Side-chain variants of a minibinder against a putative Listeria minor capsid protein

A surface that mixes aromatic rings with acidic and basic groups poses a chemical problem: a binder has to cover the nonpolar parts while making up for the water it strips from the polar ones. The site considered here, on a putative minor capsid protein from Listeria, is such a surface, built mostly from strands and loops. All structures and binding effects below are computed estimates that await experimental confirmation.

Target sequence: MMIFKVPKKSLIDSFIYEEYQGEDDFQNAIYAEPVTVEFARIDRTPQFSRGASETRLIANATIYTYKQHTTNFTEFKALSRVKYDGITSIIQAAPTYKNPYKNELWSCELKVL

Starting binder, 63 residues: SRERMRRLMEELDEVFWNTYFAIAPGVIQEGVEKGHSYQEVHHEVMRLARAKAMAWLEAALAA

Modelled complex:
């Protein structure tokens, strides 16, 4: 059976991750110390919804991370901050994907605005 | 030849991943909007990318 491996050379991007820790007594977000995440792929193509009566921006970018190669790989949490290109973005969704042949975490996809 | 086959396999991997990254945002968003889980729709992305790569390989071997 042919198993395609993620080509590390295509994972040329990095970002800073500041994990959402909840809110203080005044409902201000609290973030963990910044962590540098390397060997990721940032697709800067904005994503919009279709089929509705209106078009809505879903994500400014999609960030692909892979447990095999990405440094400091984790299950990235929604509401967390990511920083790249001098931009600060908030993770809207971060679904994880498992290896289809083993019940093992394989990748995490970040939709950011 | 062995060298041709090696280059073919490298190109096959490239076809797969180029397809994967090209279709993933749209296919995943469409499927999730229709009520499928992220895991289910990502599996579909993998299936579609593999199908495209294998079709490419068949064409390359026939030439």
């Amino acid at each position: 059976m042919m198993i395609f491996k993620v080509p590390k050379k295509s994972l040329i991007d990095s970002f800073i991750y500041e994990e959402y820790q909840g809110e203080d007594d005044f409902q201000n977000a609290i973030y963990a110390e910044p962590v540098t995440v390397e060997f990721a792929r940032i697709d800067r193509t904005p994503q919009f919804s279709r089929g509705a009566s209106e078009t809505r921006l879903i994500a400014n970018a999609t960030i692909y991370t892979y447990k095999q190669h990405t440094t400091n790989f984790t299950e990235f949490k929604a509401l967390s901050r990511v920083k790249y290109d001098g931009i600060t973005s908030i993770i809207q969704a971060a679904p994880t994907y498992k290896n289809p042949y083993k019940n093992e975490l394989w990748s995490c996809e970040l939709k950011v605005l | 030849s062995r060298e041709r086959m090696r280059r073919l396999m490298e190109e096959l991997d490239e076809v797969f991943w180029n397809t994967y990254f090209a279709i993933a945002p749209g296919v995943i968003q469409e499927g999730v909007e229709k009520g499928h889980s992220y895991q289910e729709v990502h599996h579909e992305v993998m299936r579609l990318a593999r199908a495209k790569a294998m079709a490419w390989l068949e064409a390359a071997l026939a030439a």

The binder meets the target with two helices. Each trial edits the best design so far and is compared with it. Residues belong to the binder unless marked as the target's.

Trial 1 makes Asp13Gly + Glu33Asp, and versus the starting design the pair is predicted to bind far better. Both positions lie on helix 1. Residue 13 only grazes target Phe4 before and after. Glu33 makes little contact with target Ser49 and Arg50, whereas the shorter Asp33 rests against that serine and hydrogen bonds to it and to the arginine's backbone. Elsewhere, Tyr20 gains contact with target Tyr64 and a hydrogen bond to target Glu109, while some other contacts lapse. Neither edit can be credited alone, and both are carried forward.

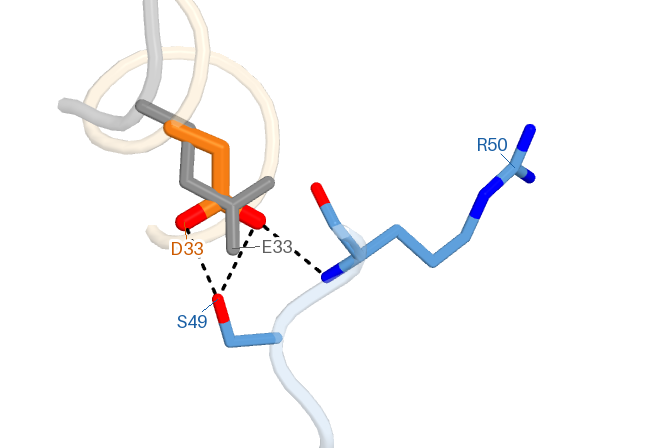
Glu33Asp beside target Ser49 and Arg50, with the old side chain gray, the new one orange and target residues blue. In every panel, a dashed line is a polar contact in that particular model; the description keeps to bonds found in a majority of the models.

In trial 2, Phe16Tyr + Tyr38Phe leaves an about equally good binder in the prediction. Residue 16 lies against target Phe4 with or without a hydroxyl. On helix 2, Phe38 keeps the tyrosine's packing with target Pro95 and Lys111, and meets target Tyr97 through a backbone hydrogen bond instead of packing. Neither hydroxyl appears decisive, and the edits are not kept.

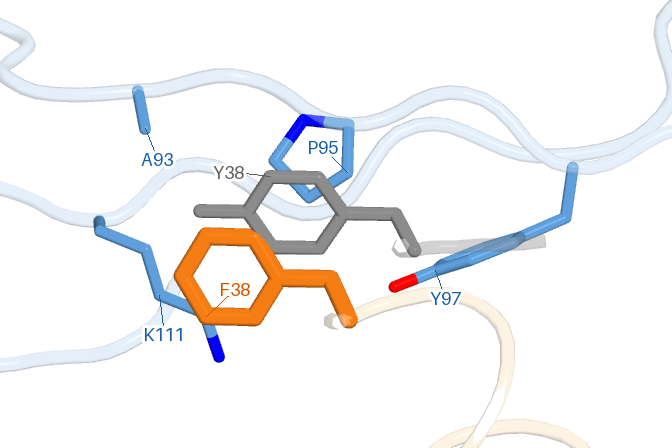
Tyr38Phe with target Ala93, Pro95, Tyr97 and Lys111.

In trial 3, the Ala24Glu + Gln39Phe variant, predicted recognition of the target is far poorer. Ala24 on helix 1 only brushes target Tyr64. Glu24 packs and hydrogen bonds with that ring, but brings its carboxylate close to target Glu109. On helix 2, Phe39 trades a hydrogen bond to the backbone of target Thr96 for packing against target Tyr97. Charge repulsion, the lost bond or both may outweigh the new contacts, and the pair is dropped.

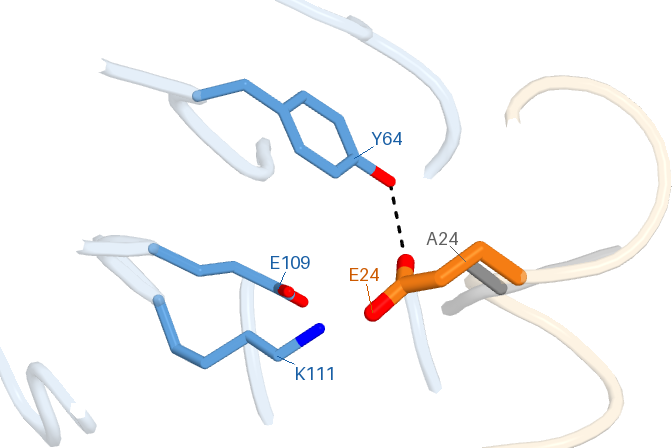
Ala24Glu with target Tyr64, Glu109 and Lys111.

For the Asp33Leu variant of trial 4, the computed strength of binding persists. Leucine cannot make the aspartate's hydrogen bonds and scarcely reaches target Ser49. A new salt bridge between Glu30 and target Arg50 may compensate. Asp33 stays, although it seems dispensable in this setting.

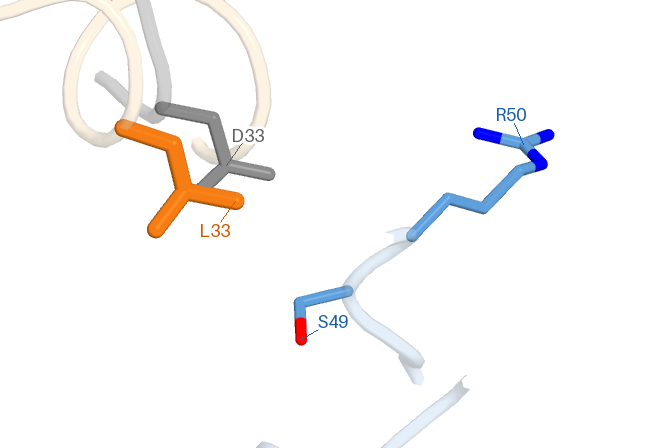
Asp33Leu with target Ser49 and Arg50.

Trial 5 makes Gly13Leu + Phe16Leu, which is predicted to bind far worse than the best design so far. Beforehand, Gly13 skims target Phe4 and Phe16 lies against it. The variant cannot be placed reliably on the target, so its contacts are unknown. Crowding at position 13 and loss of ring-to-ring packing at position 16 are both plausible causes. Neither edit is kept.

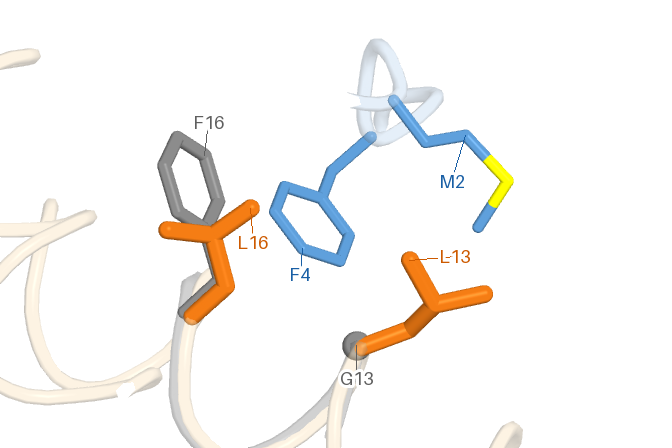
Gly13Leu + Phe16Leu laid onto the earlier design's pose, with target Met2 and Phe4.

In trial 6, Tyr38Asp yields a stronger predicted binder. Tyr38 lies against target Pro95, Tyr97 and Lys111. Asp38 still touches the proline, makes a backbone hydrogen bond to the tyrosine and forms a salt bridge with the lysine. Phe38 shows the same backbone bond without a gain in trial 2, so charge pairing is the likelier explanation. Among other shifts, Trp17 and Phe21 gain contact with target Tyr66, and Asp33 loses its hydrogen bond to target Ser49. The edit is carried forward.

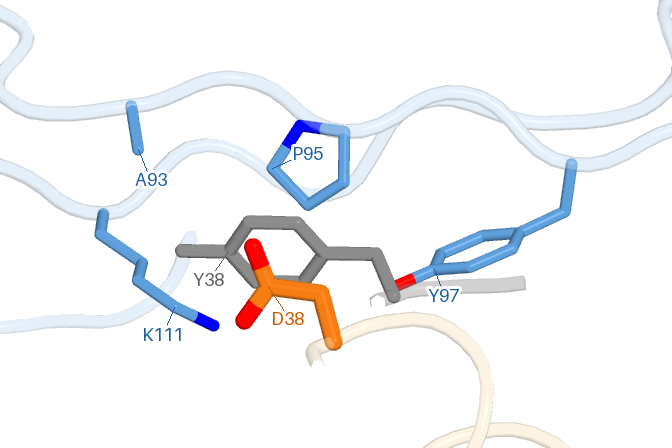
Tyr38Asp with target Ala93, Pro95, Tyr97 and Lys111.

In trial 7, the Leu12Ala + Gly13Glu variant, modelled recognition is poorer. Shortening residue 12 on helix 1 removes most of its contact with target Phe4, while Glu13 and Ala53 now lie against that ring. A carboxylate is probably a poor substitute for leucine beside a nonpolar group, though the two effects are not separated. The pair is set aside.

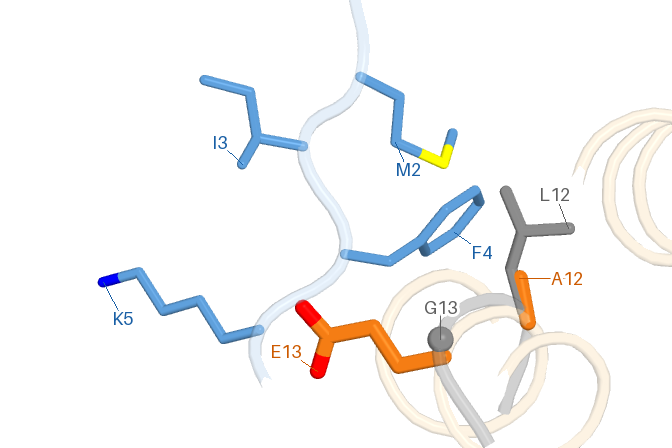
Leu12Ala + Gly13Glu with target Met2, Ile3, Phe4 and Lys5.

For the Gly13Met + His42Val variant of trial 8, the expected strength of binding shrinks sharply. In the best design so far, Gly13 sits at the edge of target Phe4, and His42 on helix 2 rests against target Tyr97. No dependable complex emerges for the variant. Methionine may be too bulky, or valine too short to replace the histidine ring, and both edits are dropped.

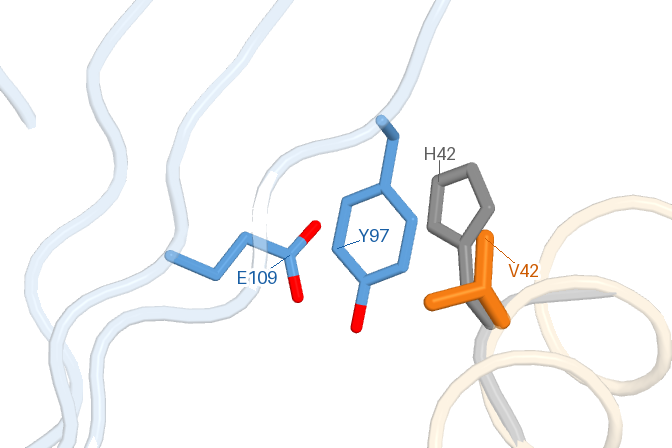
His42Val laid onto the earlier design's pose, with target Tyr97 and Glu109.

Trial 9 makes Glu14Thr + His42Val, and versus the best design so far it is predicted to bind far worse. The edits remove the helix 1 carboxylate that pairs with target Lys9 and the ring that meets target Tyr97, and the variant's placement is again uncertain. His42Val is common to this trial and the previous one, which casts suspicion on it, but its partner could explain either result. Neither edit is retained.

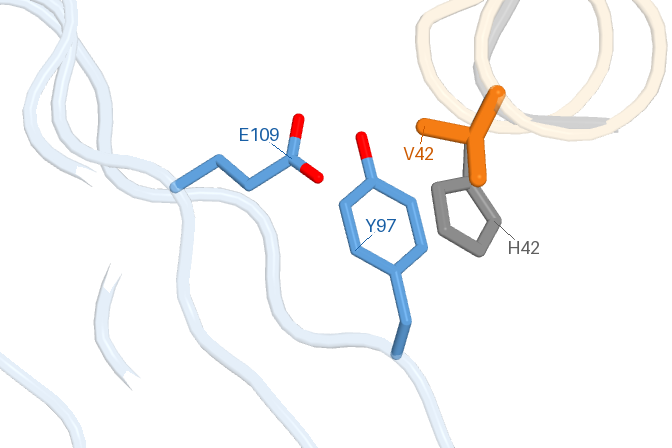
His42Val superposed on the earlier design's pose, beside target Tyr97 and Glu109.

In trial 10, Ala24Phe + Asp33Tyr leaves a far weaker binder in the prediction. Before the edits, Ala24 lightly touches target Tyr64 and Asp33 forms a salt bridge with target Arg50. Afterward, no bound arrangement is reliable. Since position 33 tolerates leucine in trial 4, lack of room at position 24 is a reasonable guess, although tyrosine's bulk or the lost charge could contribute. The pair is dropped.

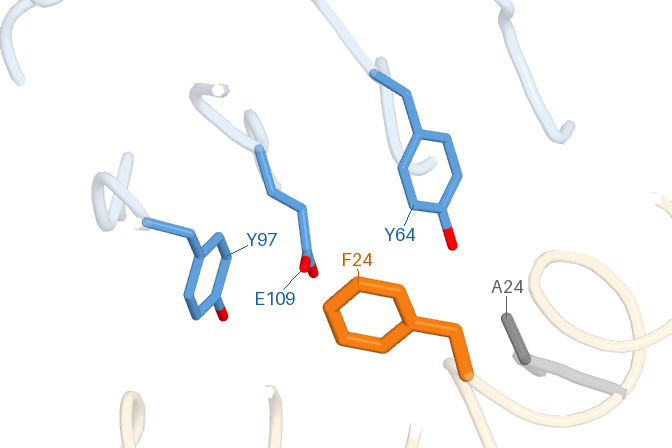
Ala24Phe with target Tyr64, Tyr97 and Glu109.

In trial 11, the Glu14Leu variant, computed recognition of the target is far poorer. Leucine cannot replace the salt bridge from Glu14 to target Lys9, and the binder no longer has a well-defined position. As a single edit, this ties the loss to position 14 and suggests that the charge pair anchors this part of helix 1. Losing Glu14 might therefore be enough to explain trial 9. The glutamate stays.

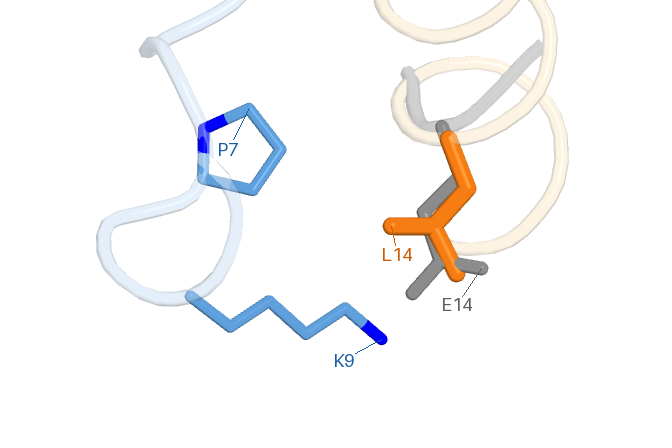
Glu14Leu laid onto the earlier design's pose, with target Pro7 and Lys9.

For the Asp33Glu variant of trial 12, the predicted strength of binding shrinks. The charge is unchanged, but Glu33 merely lies against target Arg50 where Asp33 forms a salt bridge. The extra methylene may misplace the carboxylate in this particular design, and a new contact between Val32 and target Ser49 apparently does not make up for it. Asp33 is retained.

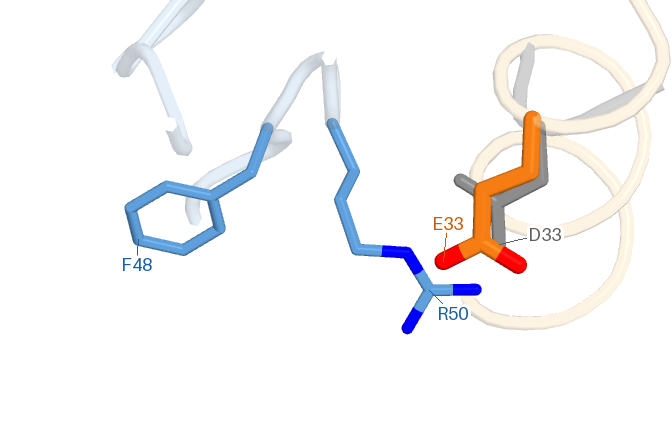
Asp33Glu with target Phe48 and Arg50.

Trial 13 makes Leu12Ala + Val45Lys, which is predicted to bind better than the best design so far. Here Ala12 keeps the contact that leucine makes with target Phe4. On helix 2, Val45 has no consistent partner, whereas the long, positively charged Lys45 reaches target Glu109 and forms a salt bridge. That pairing is a plausible source of the gain, though it is not tested alone. Both edits are carried forward.

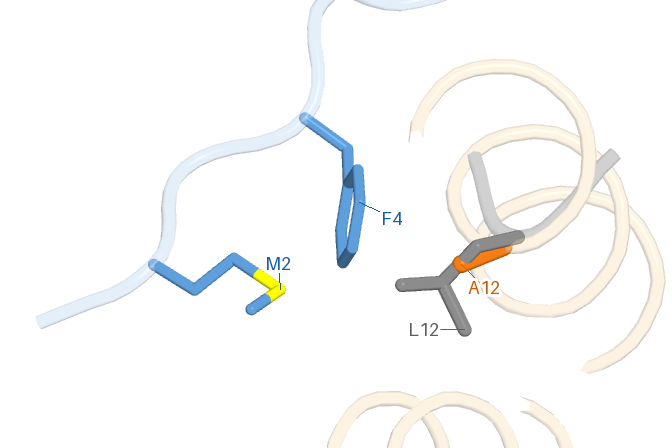
Leu12Ala with target Met2 and Phe4.

In trial 14, Phe16Met + Ala53Leu gives what is modelled as an about equally good binder. Phe16 lies against target Phe4 and Ala53 on helix 2 grazes it, while both replacements only brush target Ile3. Trp17 also loses contact with target Tyr66. The contacts do not explain why this costs so little, but a ring at position 16 seems not to be essential. The edits are not kept.

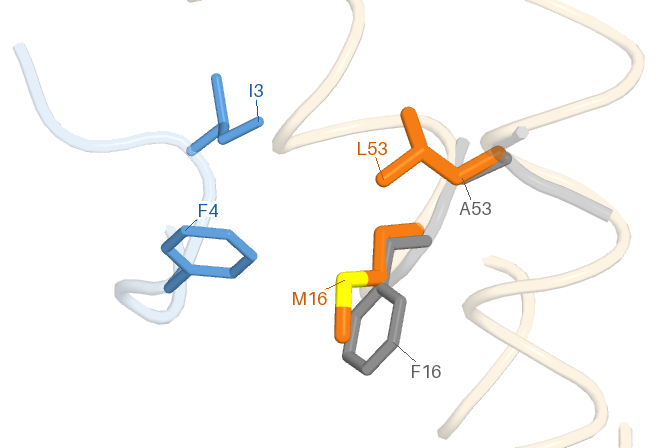
Phe16Met + Ala53Leu with target Ile3 and Phe4.

In trial 15, the Met9Gln + Ala12Leu variant, predicted recognition is intact. On helix 1, Gln9 gives up the methionine's packing with target Met2, and Leu12 meets target Phe4 as alanine does. Unless the edits offset each other, neither matters much, which indirectly points to Lys45 in trial 13. The best design so far is unchanged.

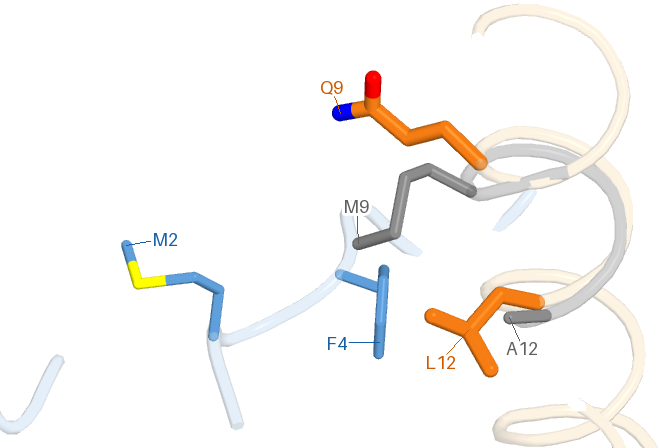
Met9Gln + Ala12Leu with target Met2 and Phe4.

For the Gly13Asp + Lys45Ile variant of trial 16, the computed strength of binding shrinks greatly. Asp13 puts a charged side chain against target Phe4, which glycine hardly touches. Ile45 loses the salt bridge to target Glu109 and finds no stable partner, and the bridge from Asp38 to target Lys111 disappears too. The lost charge pairs and the acid beside the ring may each contribute. Both edits are dropped.

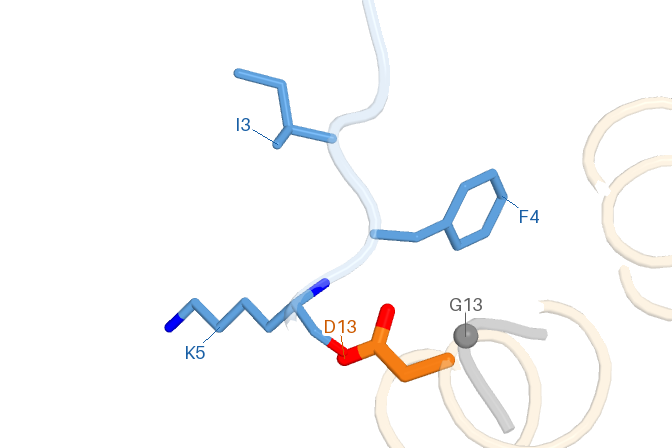
Gly13Asp with target Ile3, Phe4 and Lys5.

Trial 17 makes Tyr20His + Asp33Glu, and versus the best design so far it is predicted to bind about equally well. On helix 1, His20 loses the tyrosine's packing with target Tyr64 and its hydrogen bond to target Glu109, but His42 now bonds to that glutamate, perhaps compensating. Unlike in trial 12, Glu33 keeps the salt bridge to target Arg50, so its effect appears to depend on context. Neither edit is carried forward.

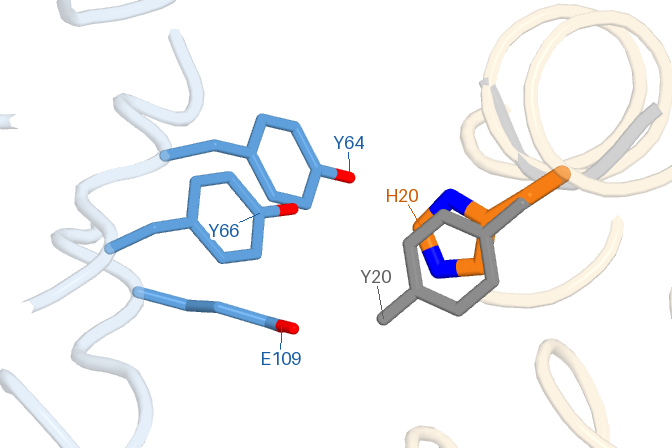
Tyr20His with target Tyr64, Tyr66 and Glu109.

The best design overall is that of trial 13. It differs from the start by Leu12Ala + Asp13Gly + Glu33Asp + Tyr38Asp + Val45Lys and is predicted to bind far better, with a confidently modelled interface.

Final sequence: SRERMRRLMEEAGEVFWNTYFAIAPGVIQEGVDKGHSDQEVHHEKMRLARAKAMAWLEAALAA

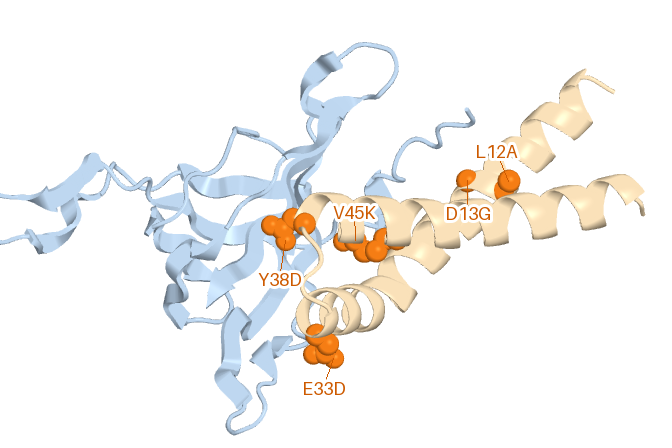
The whole final complex, with the target pale blue, the binder pale orange and side chains that differ from the start as orange spheres.

Against this target, the predictions favor aromatic packing supported by complementary charges. Trp17 lies against target residues 4 to 7, Tyr66 and Trp106, and Phe21 against target Val6, Arg41, Tyr64 and Tyr66. Neither is varied, so their importance is inferred from contacts alone. Tyr20 and His42 add rings against target Tyr64 and Tyr97. Among the charges, single edits support Glu14 opposite target Lys9 and Asp38 opposite target Lys111, and paired edits are consistent with a preference for Lys45 opposite target Glu109. Aspartate suits position 33 near target Arg50, though leucine or glutamate can serve in some settings. Positions 9, 12, 16 and 20 each accept some substitution.

The predictions also favor keeping Gly13 and Ala24 small, since every variant that enlarges either fares worse, although always alongside a second edit. With the same caveat, they argue against an acid facing target Phe4 or Glu109 and against valine in place of His42. The clearest change to avoid is removing the negative charge at position 14.